Designing an antibody Fv against a TerB family protein

The surface covered by this binder was a largely helical face of a TerB family tellurite resistance protein from Cyanophyceae, where hydrophobic side chains lay among charged ones, bordered by loops and a short strand. The binder was an antibody Fv, made of a heavy and a light variable domain.

Target sequence: MDIQRPNAQPLSPDDELQLSKLKATIERAIADGRITSQELQSIKAVMWADGKVMPQELDLIRTLIHEKIAKDELIYEWY

Starting design: VH: EVQLQESGAELMKPGASVKISCKATGYNITLSFTEWIKQRPGHSLEWIGEIYPQLDMTYYNEKVKGKVTFTADASSNTAYMQLSSLTSEDSAVYYCARYDTERSYWGQGTTLTVSS VL: DIELTQSPATLSVTPGDSVSLSCRASQSVSNYLHWYQQKSHESPRLLIKYASTSLSGIPSRFSGSGSGTDFTLSINSVETEDFGVYFCQQSFSWPKTFGGGTKLDIK

The predicted pose of the binder on its target:
């Protein structure tokens, strides 16, 4: 299974569904303004569930998690 | 405020290795992607790769596989890029960068000169 | 790798002129196309993300358009501070790639 594809085609319906699923998972995890180390690992597991990761999935992580942590809009808990 | 401070200019001999640092302030480097970019004189920007330390995710441009290694140190809040087996083709300015929805943050650049 | 071709390579203008810079991708990148400005002896600066979204603090005279393979950065009424090199960059596929740049020079 190749995690980096030489693929420049538009996102497939399956890819769009995976993005929607990942987004929903992240939103549930951050709903209370907090995210734990365990929840972050669970999110990583969702990204890798089919053995591949897309750059668009990493954009979701960037915008929904690490930018919010940097702005103090989301608290990261190391437990 | 967010800042990225790179290590100073390096003059190296062919065959050596060098480690360029990128110290972050204003955010936790282990919870963010750090991008590494190369710019040779008279050339465009070339993406080297990115690292997200907490997720243990690292991606390299295939063109630099075996040449480059990314690491990060949580206690010093610093990302590192090591280049090995240096040649004159490695002479360039190297940037670390972080993007967010409002702006990009770039180090000042590290000039590496590999002279024979 | 997705190749980005920028044109023209150099554009010489007088302050007050309006200009358009082109970026063409070898394959569709949807809207995952970004524009950077690099002034002499400085680090690059992101101006436009996702084809048309301006970053905070970017003057309104800068705008981006396009999708798929053809993208344009427009500068309405160029100011002296705008001279430098402009790069497009795609983030649709790994590896991320940059165009060759368009140098905006004073005439």
């Amino acid at each position: 299974m190749d995690i980096q594809r030489p693929n420049a085609q538009p996102l497939s319906p399956d890819d769009e569904l995976q993005l929607s699923k990942l987004k929903a998972t992240i939103e549930r995890a951050i709903a209370d303004g907090r995210i734990t180390s365990q929840e972050l690992q669970s999110i990583k597991a969702v990204m890798w569930a089919d053995g591949k990761v897309m750059p668009q999935e990493l954009d979701l992580i960037r915008t929904l998690i690490h930018e919010k942590i940097a702005k103090d809009e989301l608290i990261y808990e190391w437990y | 405020e967010v800042q990225l401070q790179e290590s100073g200019a390096e003059l190296m001999k062919p065959g050596a290795s060098v480690k360029i640092s990128c110290k972050a302030t204003g955010y936790n480097i282990t919870l963010s992607f750090t991008e590494w970019i190369k710019q040779r004189p008279g050339h465009s920007l070339e993406w080297i790769g990115e690292i997200y330390p907490q997720l243990d995710m690292t991606y390299y441009n295939e063109k630099v596989k075996g040449k480059v290694t990314f690491t990060a140190d949580a206690s010093s809040n610093t990302a590192y890029m090591q280049l090995s087996s240096l040649t004159s083709e490695d002479s360039a300015v190297y940037y670390c960068a972080r993007y967010d929805t409002e702006r990009s943050y770039w180090g000042q650049g590290t000039t590496l000169t590999v002279s024979s | 790798d997705i190749e980005l071709t920028q044109s023209p390579a150099t554009l010489s203008v007088t302050p007050g002129d309006s200009v358009s810079l082109s970026c063409r991708a070898s394959q569709s990148v949807s809207n995952y196309l970004h524009w950077y400005q690099q002034k002499s002896h400085e680090s690059p600066r992101l101006l436009i993300k996702y084809a048309s979204t301006s970053l905070s603090g970017i003057p309104s005279r800068f705008s981006g358009s396009g999708s798929g393979t053809d993208f344009t950065l427009s500068i309405n009424s160029v100011e002296t501070e705008d001279f430098g090199v402009y790069f497009c960059q795609q983030s649709f596929s790994w590896p991320k790639t940059f165009g060759g740049g368009t140098k905006l020079d004073i005439k």

All structures and binding outcomes were computed, and none was tested by experiment. Numbering is sequential along each chain and follows no antibody scheme. Binder residues are marked heavy or light, and unmarked residues belong to the target. Each variant was made from the current lead, initially the starting design.

1. The first variant changed heavy leucine 31 to isoleucine, light phenylalanine 92 to tyrosine and light tryptophan 94 to glycine. The leucine had touched Ile69 and Tyr76; the phenylalanine, Pro10, Leu11 and Gln56; and the tryptophan, Val53, Met54, Pro55 and Leu58. The predicted hold was much looser than the current lead's. No reliable pose emerged, but glycine plausibly left a hydrophobic patch uncovered.

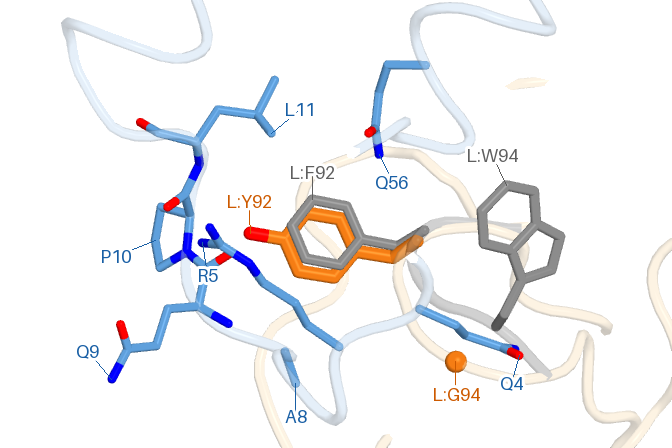
Light phenylalanine 92 to tyrosine and tryptophan 94 to glycine, overlaid on the earlier pose near Pro10, Leu11 and Gln56, with old side chains gray, new ones orange and target residues blue. These views use one predicted model apiece and draw its polar contacts as dashes; a bond that most other predictions lack is treated as absent in the text.

2. This variant changed heavy leucine 31 to tyrosine, heavy phenylalanine 33 to tryptophan and light lysine 96 to arginine. The leucine had rested on Ile69 and Tyr76, the phenylalanine on Leu58 and Arg62, and the lysine near Arg62. So edited, the Fv was predicted to bind far less strongly. Its placement was uncertain; larger rings may have crowded the interface, while arginine kept a positive charge beside Arg62.

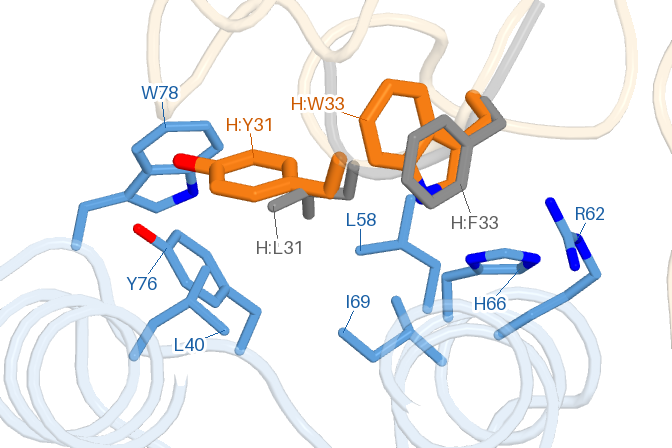
Heavy phenylalanine 33 to tryptophan and leucine 31 to tyrosine, overlaid on the earlier pose near Leu58, Arg62 and Tyr76.

3. Heavy threonine 101 to arginine accompanied light phenylalanine 92 to tyrosine and light tryptophan 94 to serine. The threonine had hydrogen-bonded to Glu67, and the rings had covered patches around Pro10 and Pro55. Computed affinity trailed the current lead's by a wide margin. No dependable pose showed whether arginine reached Glu67, and losing the tryptophan ring was again a possible cost.

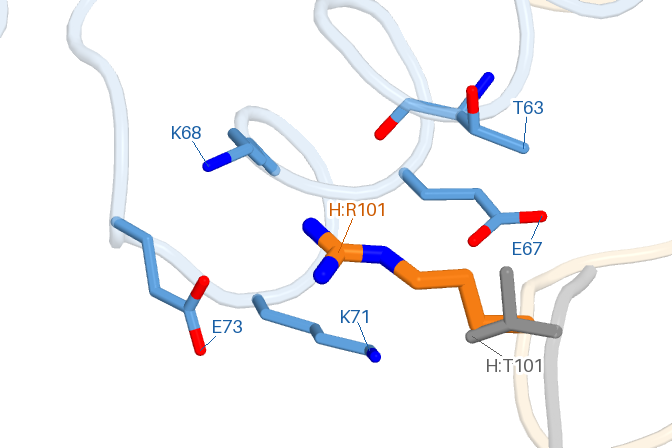
Heavy threonine 101 to arginine, overlaid on the earlier pose near Glu67 and Lys71.

4. The edits were heavy tyrosine 59 to lysine, light tyrosine 32 to phenylalanine and light serine 93 to valine. The old residues had, respectively, leaned on Leu58, met Gln56 and grazed Pro55. The variant was expected to grip much more loosely than the current lead. Its contacts were unresolved, though lysine seemed a poor partner for hydrophobic Leu58.

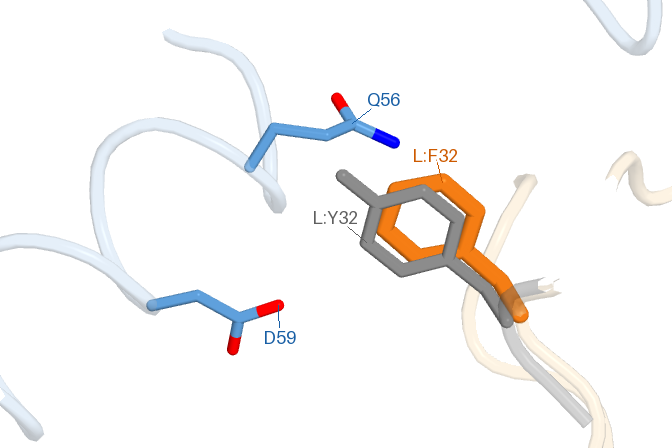
Light tyrosine 32 to phenylalanine, overlaid on the earlier pose near Gln56 and Asp59.

5. Next came heavy phenylalanine 33 to tyrosine, light serine 54 to leucine and light phenylalanine 92 to tyrosine. The heavy ring had touched Leu58 and Arg62, the light ring Pro10 and Leu11, and the serine nothing consistently. The variant lost heavily on predicted affinity. It could not be placed reliably, but burying a new hydroxyl without a partner may have been costly.

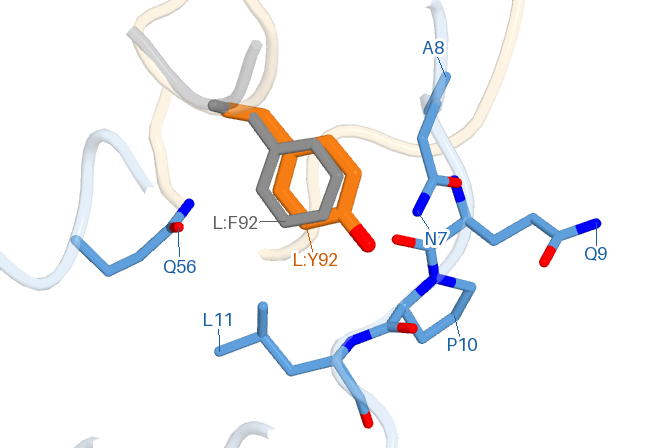
Light phenylalanine 92 to tyrosine, overlaid on the earlier pose near Pro10, Leu11 and Gln56.

6. This variant combined heavy glycine 26 to phenylalanine, heavy glutamate 102 to lysine and light phenylalanine 92 to valine. The glycine had lacked a steady contact, the glutamate had formed a salt bridge with Lys71, and the phenylalanine had covered Pro10 and Leu11. In the predictions, the set underperformed the current lead. The pose was uncertain, but reversing the charge probably sacrificed the bridge.

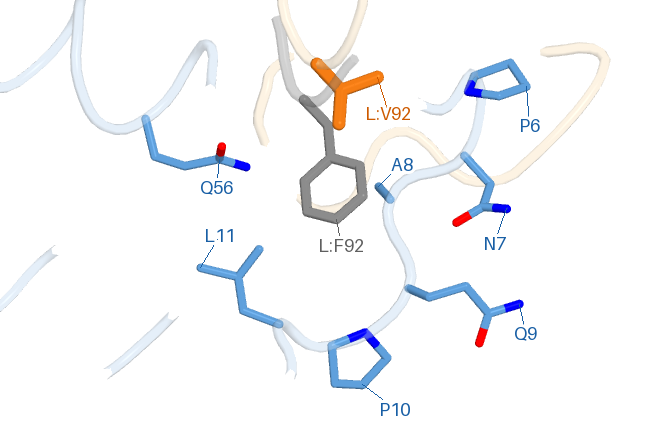
Light phenylalanine 92 to valine, near Pro10, Leu11 and Gln56.

7. The heavy chain took tyrosine 27 to phenylalanine, serine 32 to arginine and aspartate 100 to proline. The tyrosine had no regular partner, the serine had touched His66, and the aspartate had lain against like-charged Glu67. The modelled hold was looser than the current lead's. No trustworthy pose resulted; arginine's bulk or proline's rigidity may have outweighed any relief from repulsion.

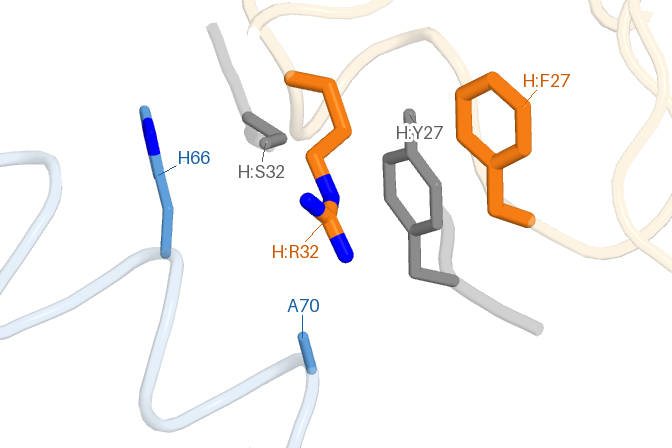
Heavy serine 32 to arginine and tyrosine 27 to phenylalanine, with His66 and Ala70.

8. Heavy serine 32 to leucine, heavy aspartate 100 to arginine and light tryptophan 94 to methionine altered residues that had met His66, Glu67 and the Pro55 patch, respectively. Bearing these edits, the Fv was predicted to bind much less strongly. Its contacts could not be established. Arginine might have complemented Glu67, but flexible methionine was perhaps a poor substitute for a flat ring.

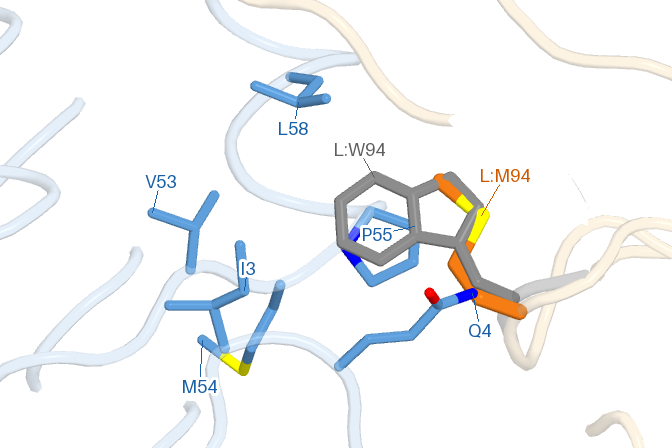
Light tryptophan 94 to methionine, overlaid on the earlier pose near Val53, Pro55 and Leu58.

9. The edits were heavy phenylalanine 33 to methionine, heavy tyrosine 52 to arginine and light tyrosine 50 to arginine. The phenylalanine had touched Leu58 and Arg62, the heavy tyrosine had met Ile61, and the light tyrosine had hydrogen-bonded to Asp59. Predicted affinity trailed the current lead's. With no firm pose, lost aromatic packing and added positive charge near Arg62 remained only possible causes.

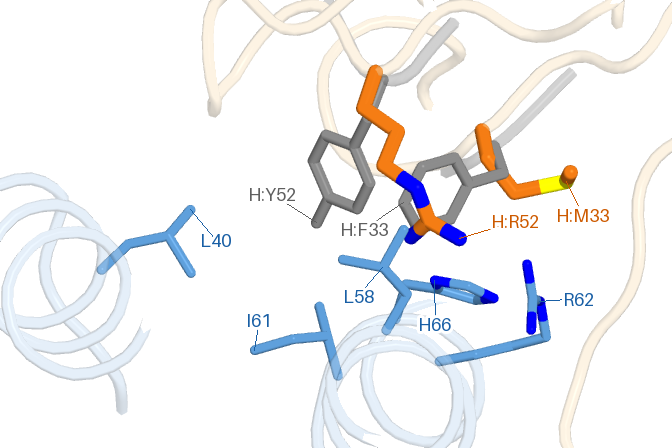
Heavy tyrosine 52 to arginine and phenylalanine 33 to methionine, overlaid on the earlier pose near Leu58, Ile61 and Arg62.

10. The starting design, still the current lead, received heavy methionine 57 to valine, light phenylalanine 92 to leucine and light tryptophan 94 to phenylalanine. The methionine had touched Met47 and Leu58, and the rings the Pro10 and Pro55 patches. The variant was expected to grip far more tightly and became the current lead. In a shifted pose, heavy Val57 kept both partners, light Phe94 covered Pro55 and Leu58, and light Leu92 only brushed Arg5, Pro6 and Asn7. Heavy Phe33 replaced heavy Ser32 against His66. Heavy Leu55 reached Met47 and moved its backbone hydrogen bond from Lys44 to Trp48, while heavy Thr101 lost a hydrogen bond to Glu67. Smaller hydrophobic side chains may have let the Fv settle better, although no edit was tested alone.

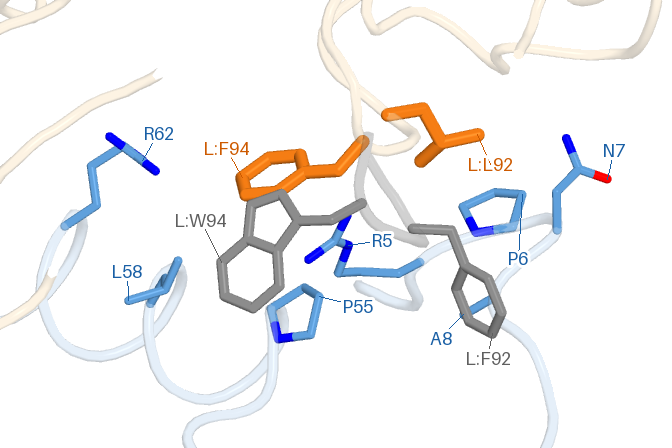
Light tryptophan 94 to phenylalanine and phenylalanine 92 to leucine, near Arg5, Pro55 and Leu58.

11. The heavy chain took glutamine 54 to leucine, aspartate 56 to glutamate and threonine 101 to serine. The glutamine had touched Leu40 and hydrogen-bonded to Tyr76, the aspartate had paired with Lys44, and the threonine had rested on Glu67. The variant won on predicted affinity and became the current lead. Heavy Leu54 lay against Leu40 and Tyr76, heavy Glu56 kept the salt bridge, and heavy Ser101 made a backbone hydrogen bond to Glu67. Heavy Tyr52 gained Ile65, while heavy Leu55 lost Met47 and Trp48. Leucine plausibly suited its nonpolar neighbours better than glutamine had, but the gain belonged to the whole set.

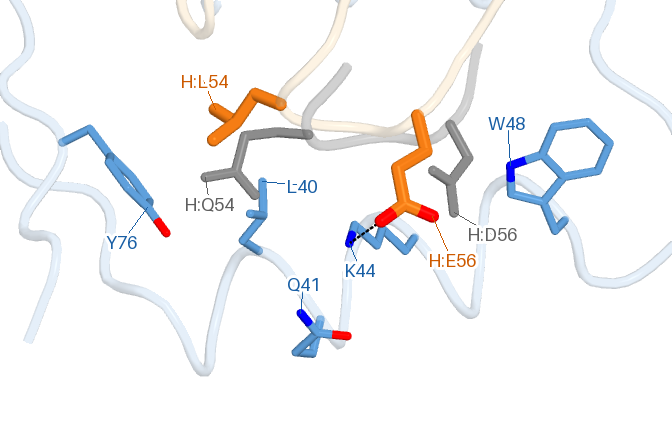
Heavy glutamine 54 to leucine and aspartate 56 to glutamate, near Leu40, Lys44 and Tyr76.

12. This variant changed heavy glutamate 35 to aspartate, heavy glutamate 50 to glutamine and light lysine 96 to tyrosine. Both glutamates had formed salt bridges with Arg62, with the lysine nearby. In the predictions, the set greatly underperformed the current lead. Heavy Asp35 made no steady contact, heavy Gln50 only grazed Leu58 and Arg62, and light Tyr96 met Pro55. The pose moved, separating heavy Phe33 from His66. Shortening one acid and neutralising the other probably released Arg62 as an anchor.

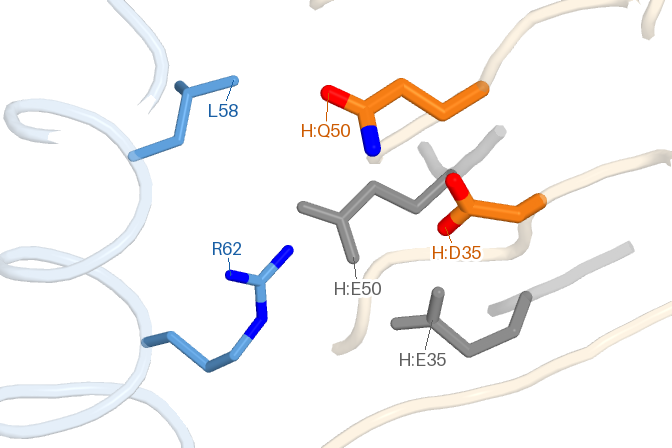
Heavy glutamate 50 to glutamine and glutamate 35 to aspartate, with Leu58 and Arg62.

13. Heavy tyrosine 52 to serine came with heavy valine 57 to methionine and light asparagine 31 to serine. The tyrosine had covered Ile61, Ile65 and His66, the valine Met47 and Leu58, and the asparagine nothing consistently. The predicted hold was looser than the current lead's. In an altered pose, heavy Ser52 merely brushed His66, heavy Met57 met Lys44, Met47 and Trp48, and light Ser31 stayed unengaged. Lost ring packing was a likely cause.

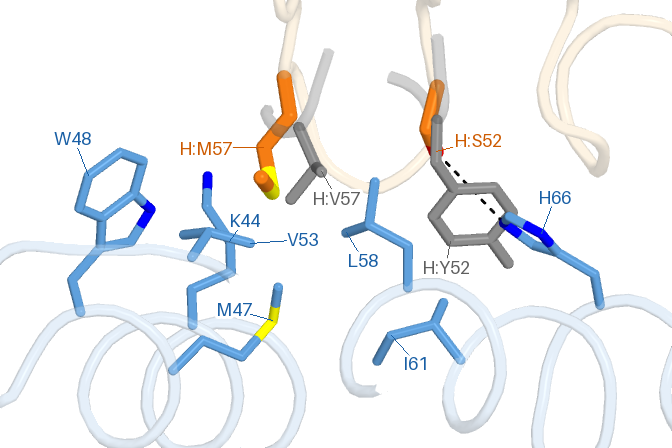
Heavy valine 57 to methionine and tyrosine 52 to serine, with Met47, Trp48, Ile61 and His66.

14. The edits were heavy phenylalanine 33 to alanine, heavy tyrosine 52 to glutamate and light leucine 92 to glutamate. Together the rings had covered Leu58, Ile61, Arg62, Ile65 and His66; the leucine had touched Arg5. This Fv was predicted to bind far less strongly than the current lead. The pose shifted, with heavy Ala33 scarcely reaching His66, heavy Glu52 hydrogen-bonding to it, and light Glu92 making a backbone hydrogen bond to Gln56. The new polar contacts apparently could not replace broad hydrophobic packing.

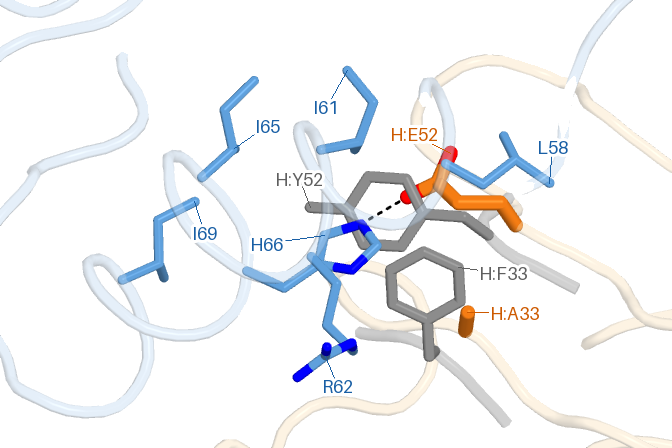
Heavy phenylalanine 33 to alanine and tyrosine 52 to glutamate, with Ile61, Arg62, Ile65 and His66.

15. This variant combined heavy tyrosine 52 to histidine, heavy arginine 98 to tyrosine and light tyrosine 32 to phenylalanine. The heavy tyrosine had covered Ile61, Ile65 and His66, the arginine had skimmed His66 and Ala70, and the light tyrosine had met Arg5 and Pro6. Computed affinity fell far short of the current lead's. No reliable pose explained this, though the smaller, more polar histidine may have suited the isoleucines poorly.

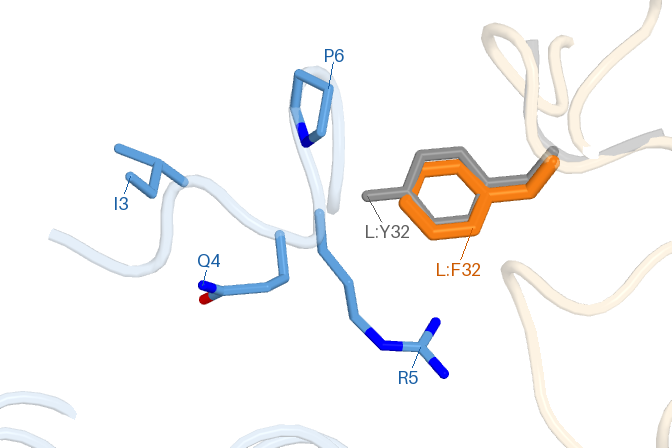
Light tyrosine 32 to phenylalanine, overlaid on the earlier pose near Arg5 and Pro6.

The best design overall was variant 11, which carried heavy Leu54, Glu56, Val57 and Ser101 with light Leu92 and Phe94. It was predicted to bind far better than the start, and its interface was modelled with moderate confidence.

Final design: VH: EVQLQESGAELMKPGASVKISCKATGYNITLSFTEWIKQRPGHSLEWIGEIYPLLEVTYYNEKVKGKVTFTADASSNTAYMQLSSLTSEDSAVYYCARYDSERSYWGQGTTLTVSS VL: DIELTQSPATLSVTPGDSVSLSCRASQSVSNYLHWYQQKSHESPRLLIKYASTSLSGIPSRFSGSGSGTDFTLSINSVETEDFGVYFCQQSLSFPKTFGGGTKLDIK

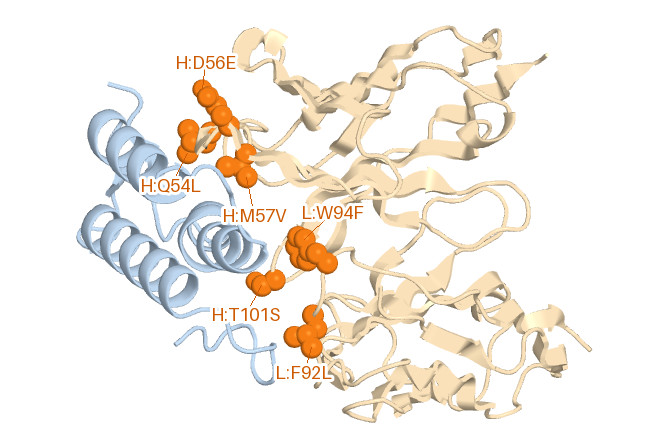
The final complex, with the target pale blue, the binder pale orange and side chains that differ from the start as orange spheres.

The predictions favored a charged anchor surrounded by hydrophobic packing. Heavy Glu35 and Glu50 held Arg62, while aromatic heavy Phe33 and Tyr52 covered the helical surface from Leu58 to His66. Aliphatic side chains at heavy 31, 54, 55 and 57 suited Leu40, Ile43, Met47, Ile69 and Tyr76, and rings at heavy 59 and light 94 covered Pro55 and Leu58. At the edges, an acid at heavy 56 paired with Lys44, a small polar residue at heavy 101 met Glu67, and leucine at light 92 lay against Arg5.

Because edits always came in groups, preferences at single positions remained inferences. The predictions argued against weakening the acids around Arg62, replacing heavy Phe33 or Tyr52, removing the ring at light 94 or introducing positive charge at the interface. They favored modest adjustments of size and hydrophobicity around an intact aromatic and acidic core.